Fitting a nanobody to the protease inhibitor Inh

How does a binder grip a surface where oily strand residues lie close to acidic ones? It has to cover the nonpolar side chains without stranding a charge away from water or a partner. That is the problem posed by the protease inhibitor Inh from Sphingomonadales. All structures and binding outcomes here are computed, not measured.

Target sequence: MAGATSGQVSEAPDAVPSVESSWFEGRWTFADENCDLPSNWTLIGGGNFVSEDLTGTWQWDGEKLVLNLVDLALDEETGEAGGRFQMEGPVMVVGSDQITLFVEPDIYILNRCPS

Starting nanobody: QVQLVETGGGLVQPGGSLRLSCTASGFTYPPFEMRWVRQAPGKGLEWLSGINLFLGYTTYADSVKGRFTISRDNAKNTLYLQMNSLQPDDTAVYFCAADVYYASGRYGEPIYKEYWGQGTQVTVSS

Predicted structure:
């Protein structure tokens, strides 16, 4: 591979979090929403994920947050729920109560909800 | 409120070096990218370099590649531009800019906000 010596060399993110998986446990809401919405995300110890319209699993591998999800909304053509999909990407931790999750090309900002 | 404050400009002889600093504060949500842009007298804005604050990769315009280096100190919330081998045509006002973008809720349209500092003058002259 031809080496790019400047401008193309990616450095490891300076903000890669040094947190254990359990740090992510809890309820999280999206930027500009509030924690009273039933659709916010709950990351349960042991790896279960729940929200009003999604269920599945989550894991933190030290670099990426990986969500394996089932969409509970019914498919209008089939009448069945269960579209499976994955969201995964690196996380930037901002203080103790906010993360930025990058699932290319989308950027999600999540705020930790009080317990 | 968001502030970006550039420092480190000044007068330097051809061949000289300067390091510009941009201190960021007041962000509700962290910027995804930051960049350096300059405006020479009588000319438009010229993008010089960018850094992705999330993924860490950097990019450069061909005109400055090899002479300028962008970097960041996360602890100080400060972006730097190290400028070496400066020549008279590097004379410009140098601006720091930051781009905040994120999904509006889970399914909404992306929100994009752009912030600019006031600039710092760099003059390269004998």

Numbering is sequential along each chain, not by an antibody scheme, and residues are the binder's unless assigned to the target. Each variant is made from the running best, initially the starting nanobody.

True or false: Phe32Lys, Leu55Gly and Tyr101Arg together would outperform the running best? Prediction: false, they would fall far short. The original side chains cover the target's Phe102 and Ile107, and the variant has no reliable pose. Two new charges and a missing side chain probably suit this oily patch poorly.

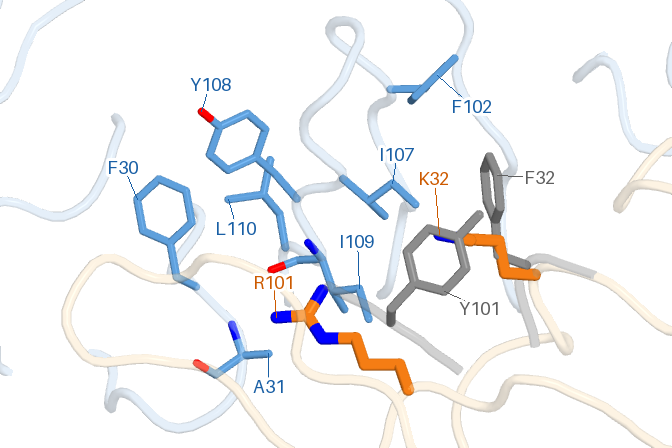
Tyr101Arg and Phe32Lys are laid onto the earlier pose near target Phe102 and Ile107, with old side chains gray, new ones orange and target residues blue. These views use one predicted model apiece and draw its polar contacts as dashes; the discussion ignores those that don't recur across predictions.

Should Tyr57Trp with Tyr102Arg be considered a gain-of-binding variant? Prediction: no, it loses heavily. Tyr57 only grazes the target, whereas Tyr102 lies against target Ala31, Ile107 and Ile109 and hydrogen-bonds to target Asp32. The variant cannot be placed with confidence. Arginine could pair with the acid, but may not replace the ring's packing.

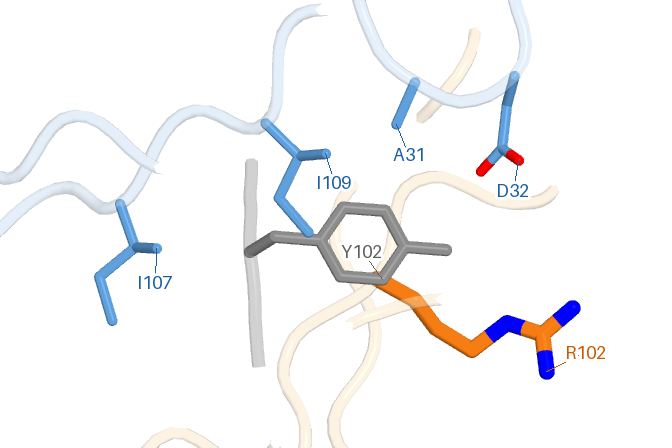
Tyr102Arg is laid onto the earlier pose beside target Ala31, Asp32, Ile107 and Ile109.

Were the binder to carry Tyr29His, Phe54Thr and Gly56Asn, how would it fare? Prediction: likely far worse, with no dependable pose. Tyr29 hydrogen-bonds to target Asp32, Phe54 spreads across target Pro90, Val91, Met92, Thr100 and Phe102, and Gly56 makes little contact. Shrinking both aromatics plausibly weakens two anchors at once.

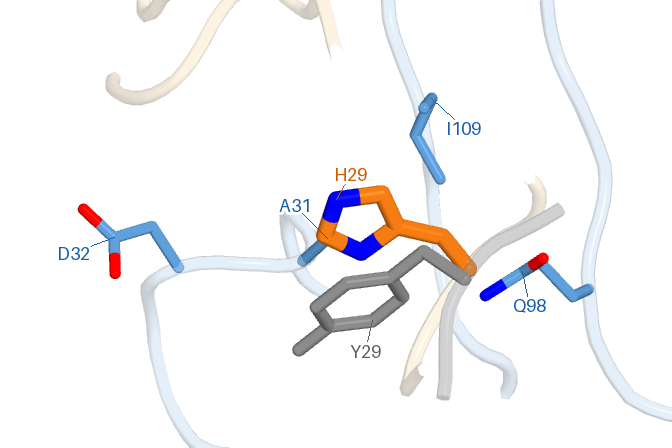
Tyr29His appears with target Ala31, Asp32 and Ile109.

Is binding gained or reduced with Pro30Ile, Phe32Ile and Phe54Val? Prediction: reduced. Pro30 rests on target Met92 and Val94, while both phenylalanines meet target Phe102. The replacements are all nonpolar, yet the pose becomes uncertain, suggesting that shape matters as well as oiliness.

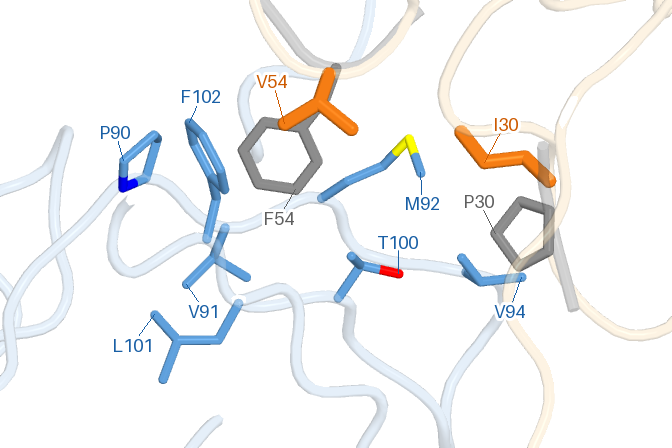
Phe54Val and Pro30Ile are laid onto the earlier pose near target Met92, Val94 and Phe102.

Is the version with Tyr29Phe and Ala103Ser a better binder than the running best? Prediction: no, it is much poorer, and no clear pose emerges. Phenylalanine lacks the hydroxyl that Tyr29 offers target Asp32. Serine adds polarity where Ala103 touches target Tyr108 and pairs its backbone with target Ile107. Either swap could be responsible.

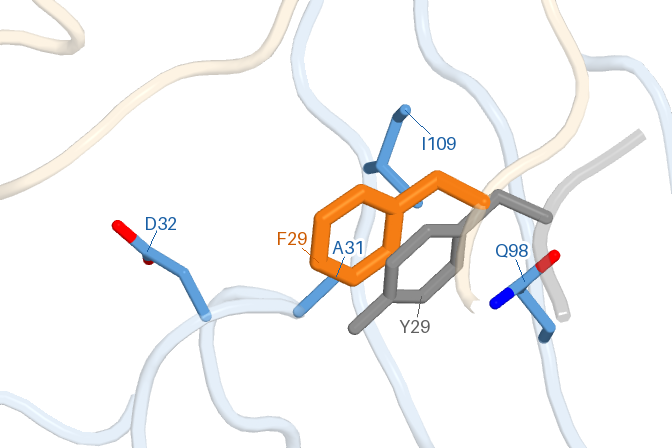
Tyr29Phe is shown beside target Ala31, Asp32 and Ile109.

True or false: Arg106Tyr with Tyr107Arg would outperform the running best? Prediction: true, by a wide margin. Arg106 packs only against target Phe30, but Tyr106 also reaches target Trp41, Leu54 and Met87, a nonpolar cluster that probably prefers a ring to a charge. Where Tyr107 merely brushes target Asp53, Arg107 leans on target Phe85 and makes a backbone hydrogen bond to target Tyr108. Both swaps carry forward into the new running best.

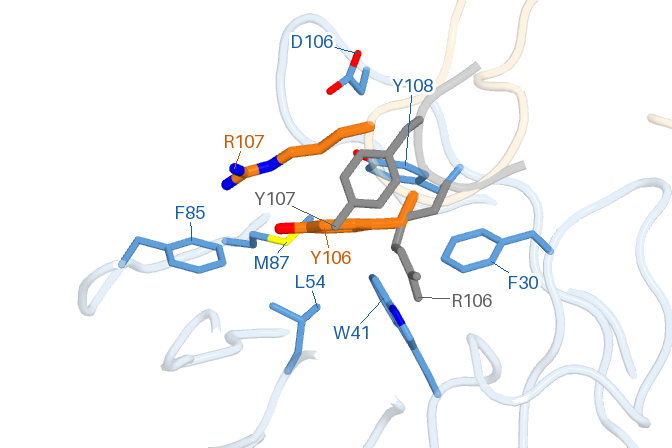
Arg106Tyr and Tyr107Arg appear among target Phe30, Trp41, Leu54, Phe85, Met87 and Tyr108.

Should Pro30Leu, Phe54Ile and Tyr106Glu together count as a gain in binding? Prediction: no, they bring a large loss and no trustworthy pose. Glutamate puts a charge where Tyr106 meets the nonpolar cluster, a likely penalty, though the other swaps also alter both contacts with target Met92.

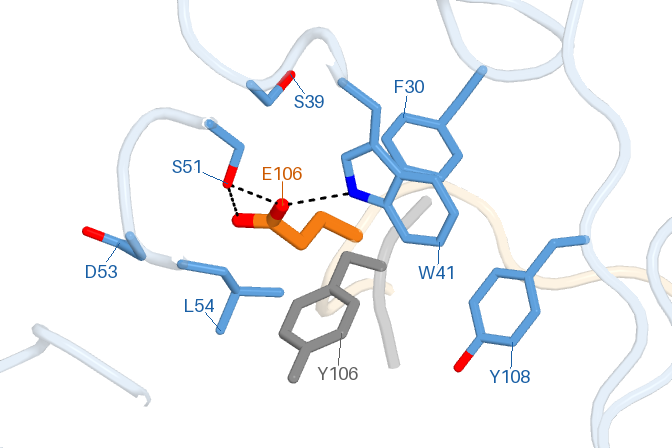
Tyr106Glu is shown with target Phe30, Trp41 and Leu54.

How would a binder carrying Phe32Val and Arg107Phe fare? Prediction: likely worse than the running best. Val32 still touches target Ile107, but Phe107 keeps none of the arginine's contacts. Tyr106 picks up target Phe85, apparently without making up the difference.

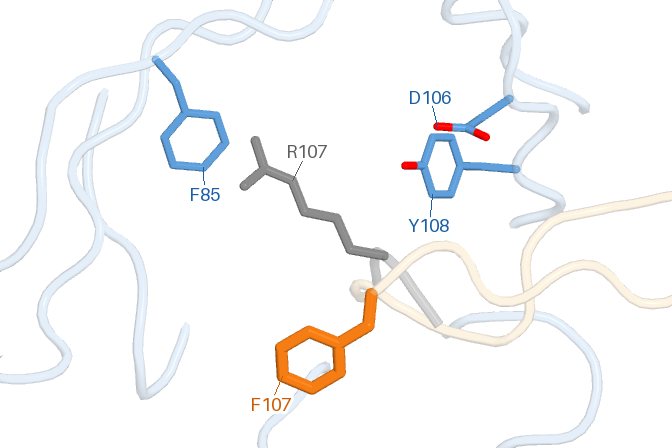
Arg107Phe appears near target Phe85, Asp106 and Tyr108.

Is binding gained or reduced with Leu55Tyr and Ile111Glu? Prediction: greatly reduced, leaving the pose unresolved. Leu55 sits against target Phe102, and Ile111 skims target Asp32. A hydroxyl by the oily patch or repulsion between two acids could each explain the loss.

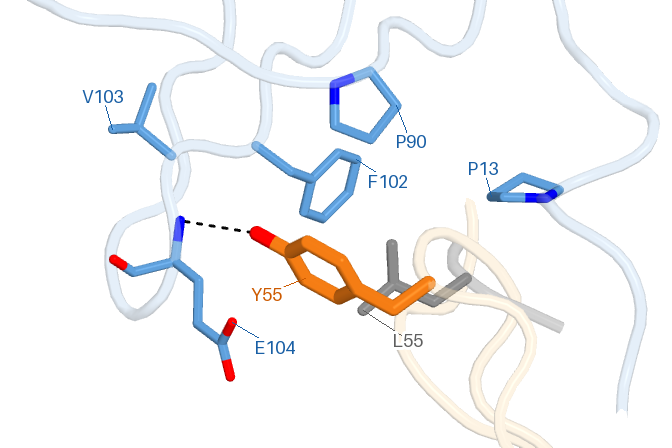
Leu55Tyr is shown beside target Pro90, Phe102 and Glu104.

Do Phe54Val and Arg107Tyr make a better binder than the running best? Prediction: no, a poorer one. Of the phenylalanine's broad footprint, Val54 retains only target Phe102. Tyr107 trades the arginine's contacts for packing against target Asp53 and a hydrogen bond to target Asp71, and Tyr106 gains target Tyr108, but these seem not to compensate.

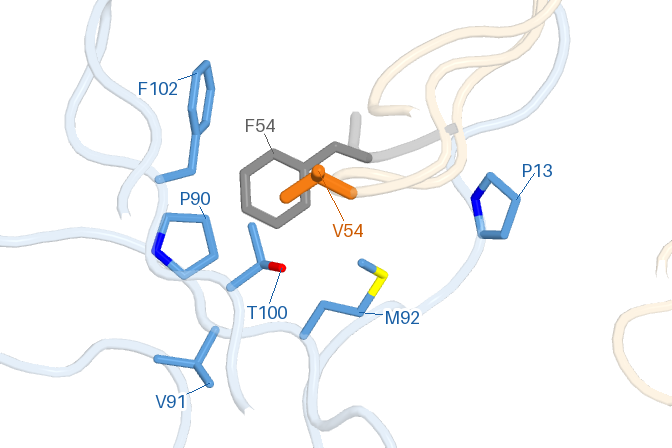
Phe54Val appears with target Pro90, Val91, Met92, Thr100 and Phe102.

True or false: Leu55Phe, Ala103Met and Pro110Ala would outperform the running best? Prediction: true. Phe55 adds target Pro90 to the leucine's contact with target Phe102. Met103 keeps the alanine's backbone bond and packing while extending to target Asp106. Position 110 makes no lasting contact either way. The larger side chains probably cover more surface, although no swap is tested alone. All three carry forward.

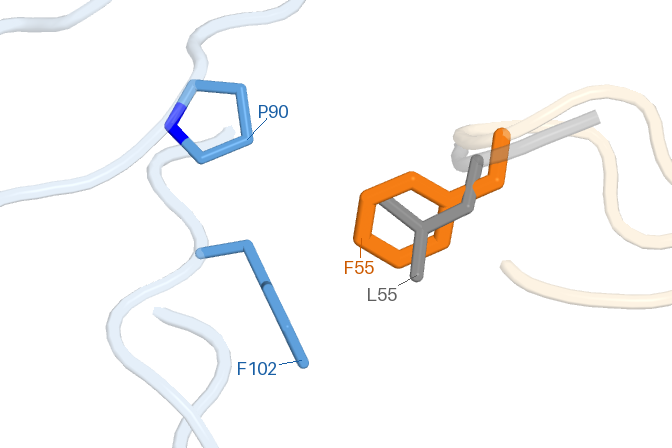
Leu55Phe is shown against target Pro90 and Phe102.

Should Phe55Tyr with Gly105Thr be considered a gain-of-binding variant? Prediction: no, it loses a great deal. Tyr55 leaves target Pro90 and only grazes target Phe102, while Tyr29 loses its packing against target Asp32. Thr105 presses on target Phe30 and Glu33, which glycine hardly reaches, and Tyr102 gains target Ile107. Both variants with Tyr55 fare badly, hinting that its hydroxyl is unwelcome, though neither isolates it.

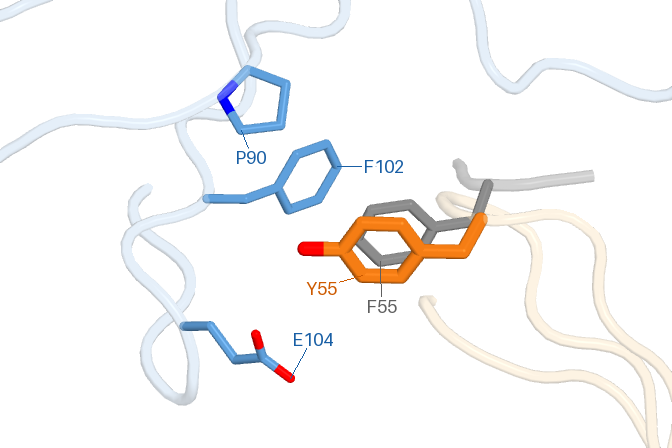
Phe55Tyr appears beside target Pro90, Phe102 and Glu104.

Were the binder to carry Glu33Met and Tyr102Asn, how would it fare? Prediction: likely far worse. Position 33 has no stable contact before or after. Asn102 touches target Ile107 and Ile109 but gives up the tyrosine's hold on target Ala31 and Asp32. Tyr29 also loses part of its grip on that acid, and Phe32 leaves target Phe102, so Tyr102 may help seat the neighbouring loop.

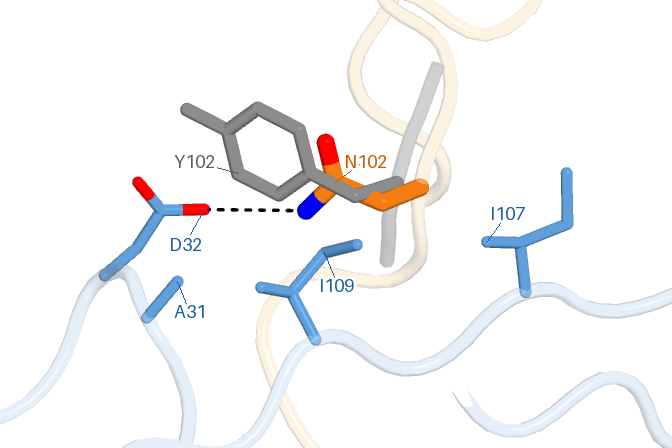
Tyr102Asn is shown with target Ala31, Asp32, Ile107 and Ile109.

Is binding gained or reduced when Phe54Val and Arg107Tyr are applied to the present running best? Prediction: sharply reduced. Val54 abandons the phenylalanine's patch. Arg107 here forms a salt bridge with target Asp71, which tyrosine replaces with a hydrogen bond. The binder shifts, parting Tyr57 from target Val9 and Tyr106 from target Trp41, perhaps because two anchors weaken together.

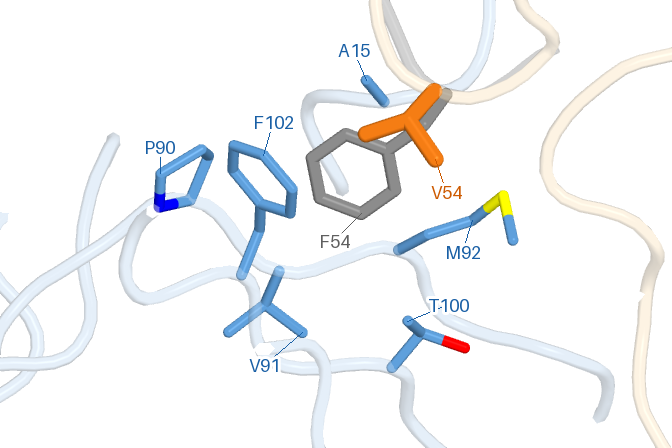
Phe54Val appears with target Ala15, Pro90, Met92 and Phe102.

Is the version with Tyr29Phe, Phe54Val and Phe55Leu a better binder? Prediction: no, it is far poorer. Phe29 keeps target Ala31 and Ile109 but loses the hydrogen bonds to target Asp32. Val54 and Leu55 both release target Pro90, and Val54 also loses target Val91 and Met92. As the pose moves, Phe32 leaves target Phe102, and a new backbone hydrogen bond from Thr28 to target Gln98 seems too little in return.

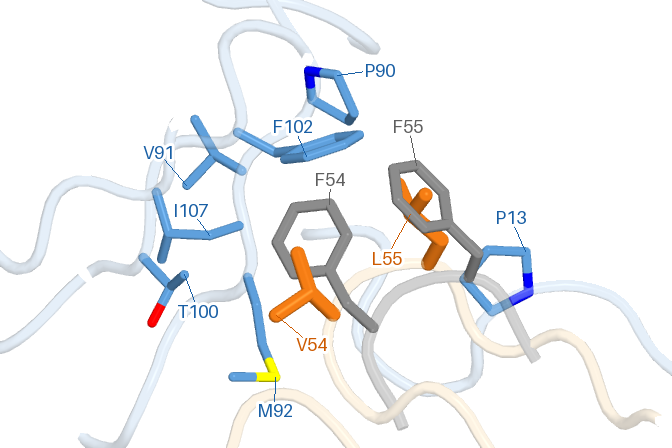
Phe54Val and Phe55Leu are shown near target Pro90, Met92, Thr100 and Phe102.

The best design overall carries Leu55Phe, Ala103Met, Arg106Tyr, Tyr107Arg and Pro110Ala. It has a confidently modelled interface and is predicted to bind far better than the start.

Final nanobody: QVQLVETGGGLVQPGGSLRLSCTASGFTYPPFEMRWVRQAPGKGLEWLSGINLFFGYTTYADSVKGRFTISRDNAKNTLYLQMNSLQPDDTAVYFCAADVYYMSGYRGEAIYKEYWGQGTQVTVSS

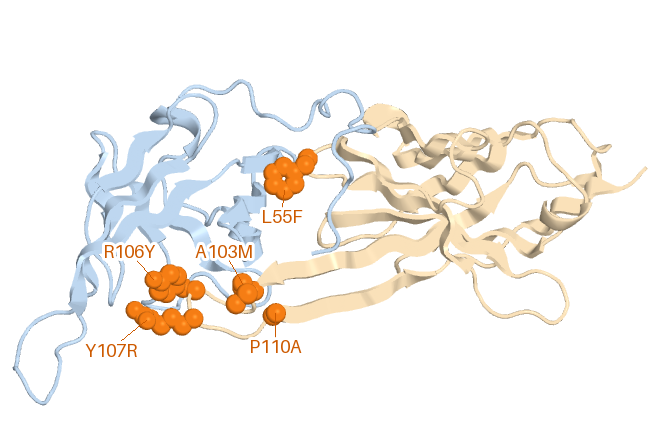
The final complex shows the target in pale blue and the binder in pale orange, with changed side chains as orange spheres.

What, then, does this target want? The predictions favor aromatic rings on its nonpolar strands: Phe32, Phe54, Phe55 and Tyr101 across the surface around target Pro90, Phe102 and Ile107, and Tyr106 in the cluster around target Phe30 and Trp41. They also favor partners for its acids, with Tyr29 and Tyr102 hydrogen-bonding to target Asp32 and Arg107 pairing with target Asp71. At position 103, methionine adds packing while preserving the backbone bond to target Ile107.

Because the swaps come in groups, lessons about single positions remain inferences. Still, the predictions argue against shrinking Phe54, replacing Tyr29 or Tyr102, adding a hydroxyl at 55, putting an aromatic at 107, or bringing charges onto the oily patches.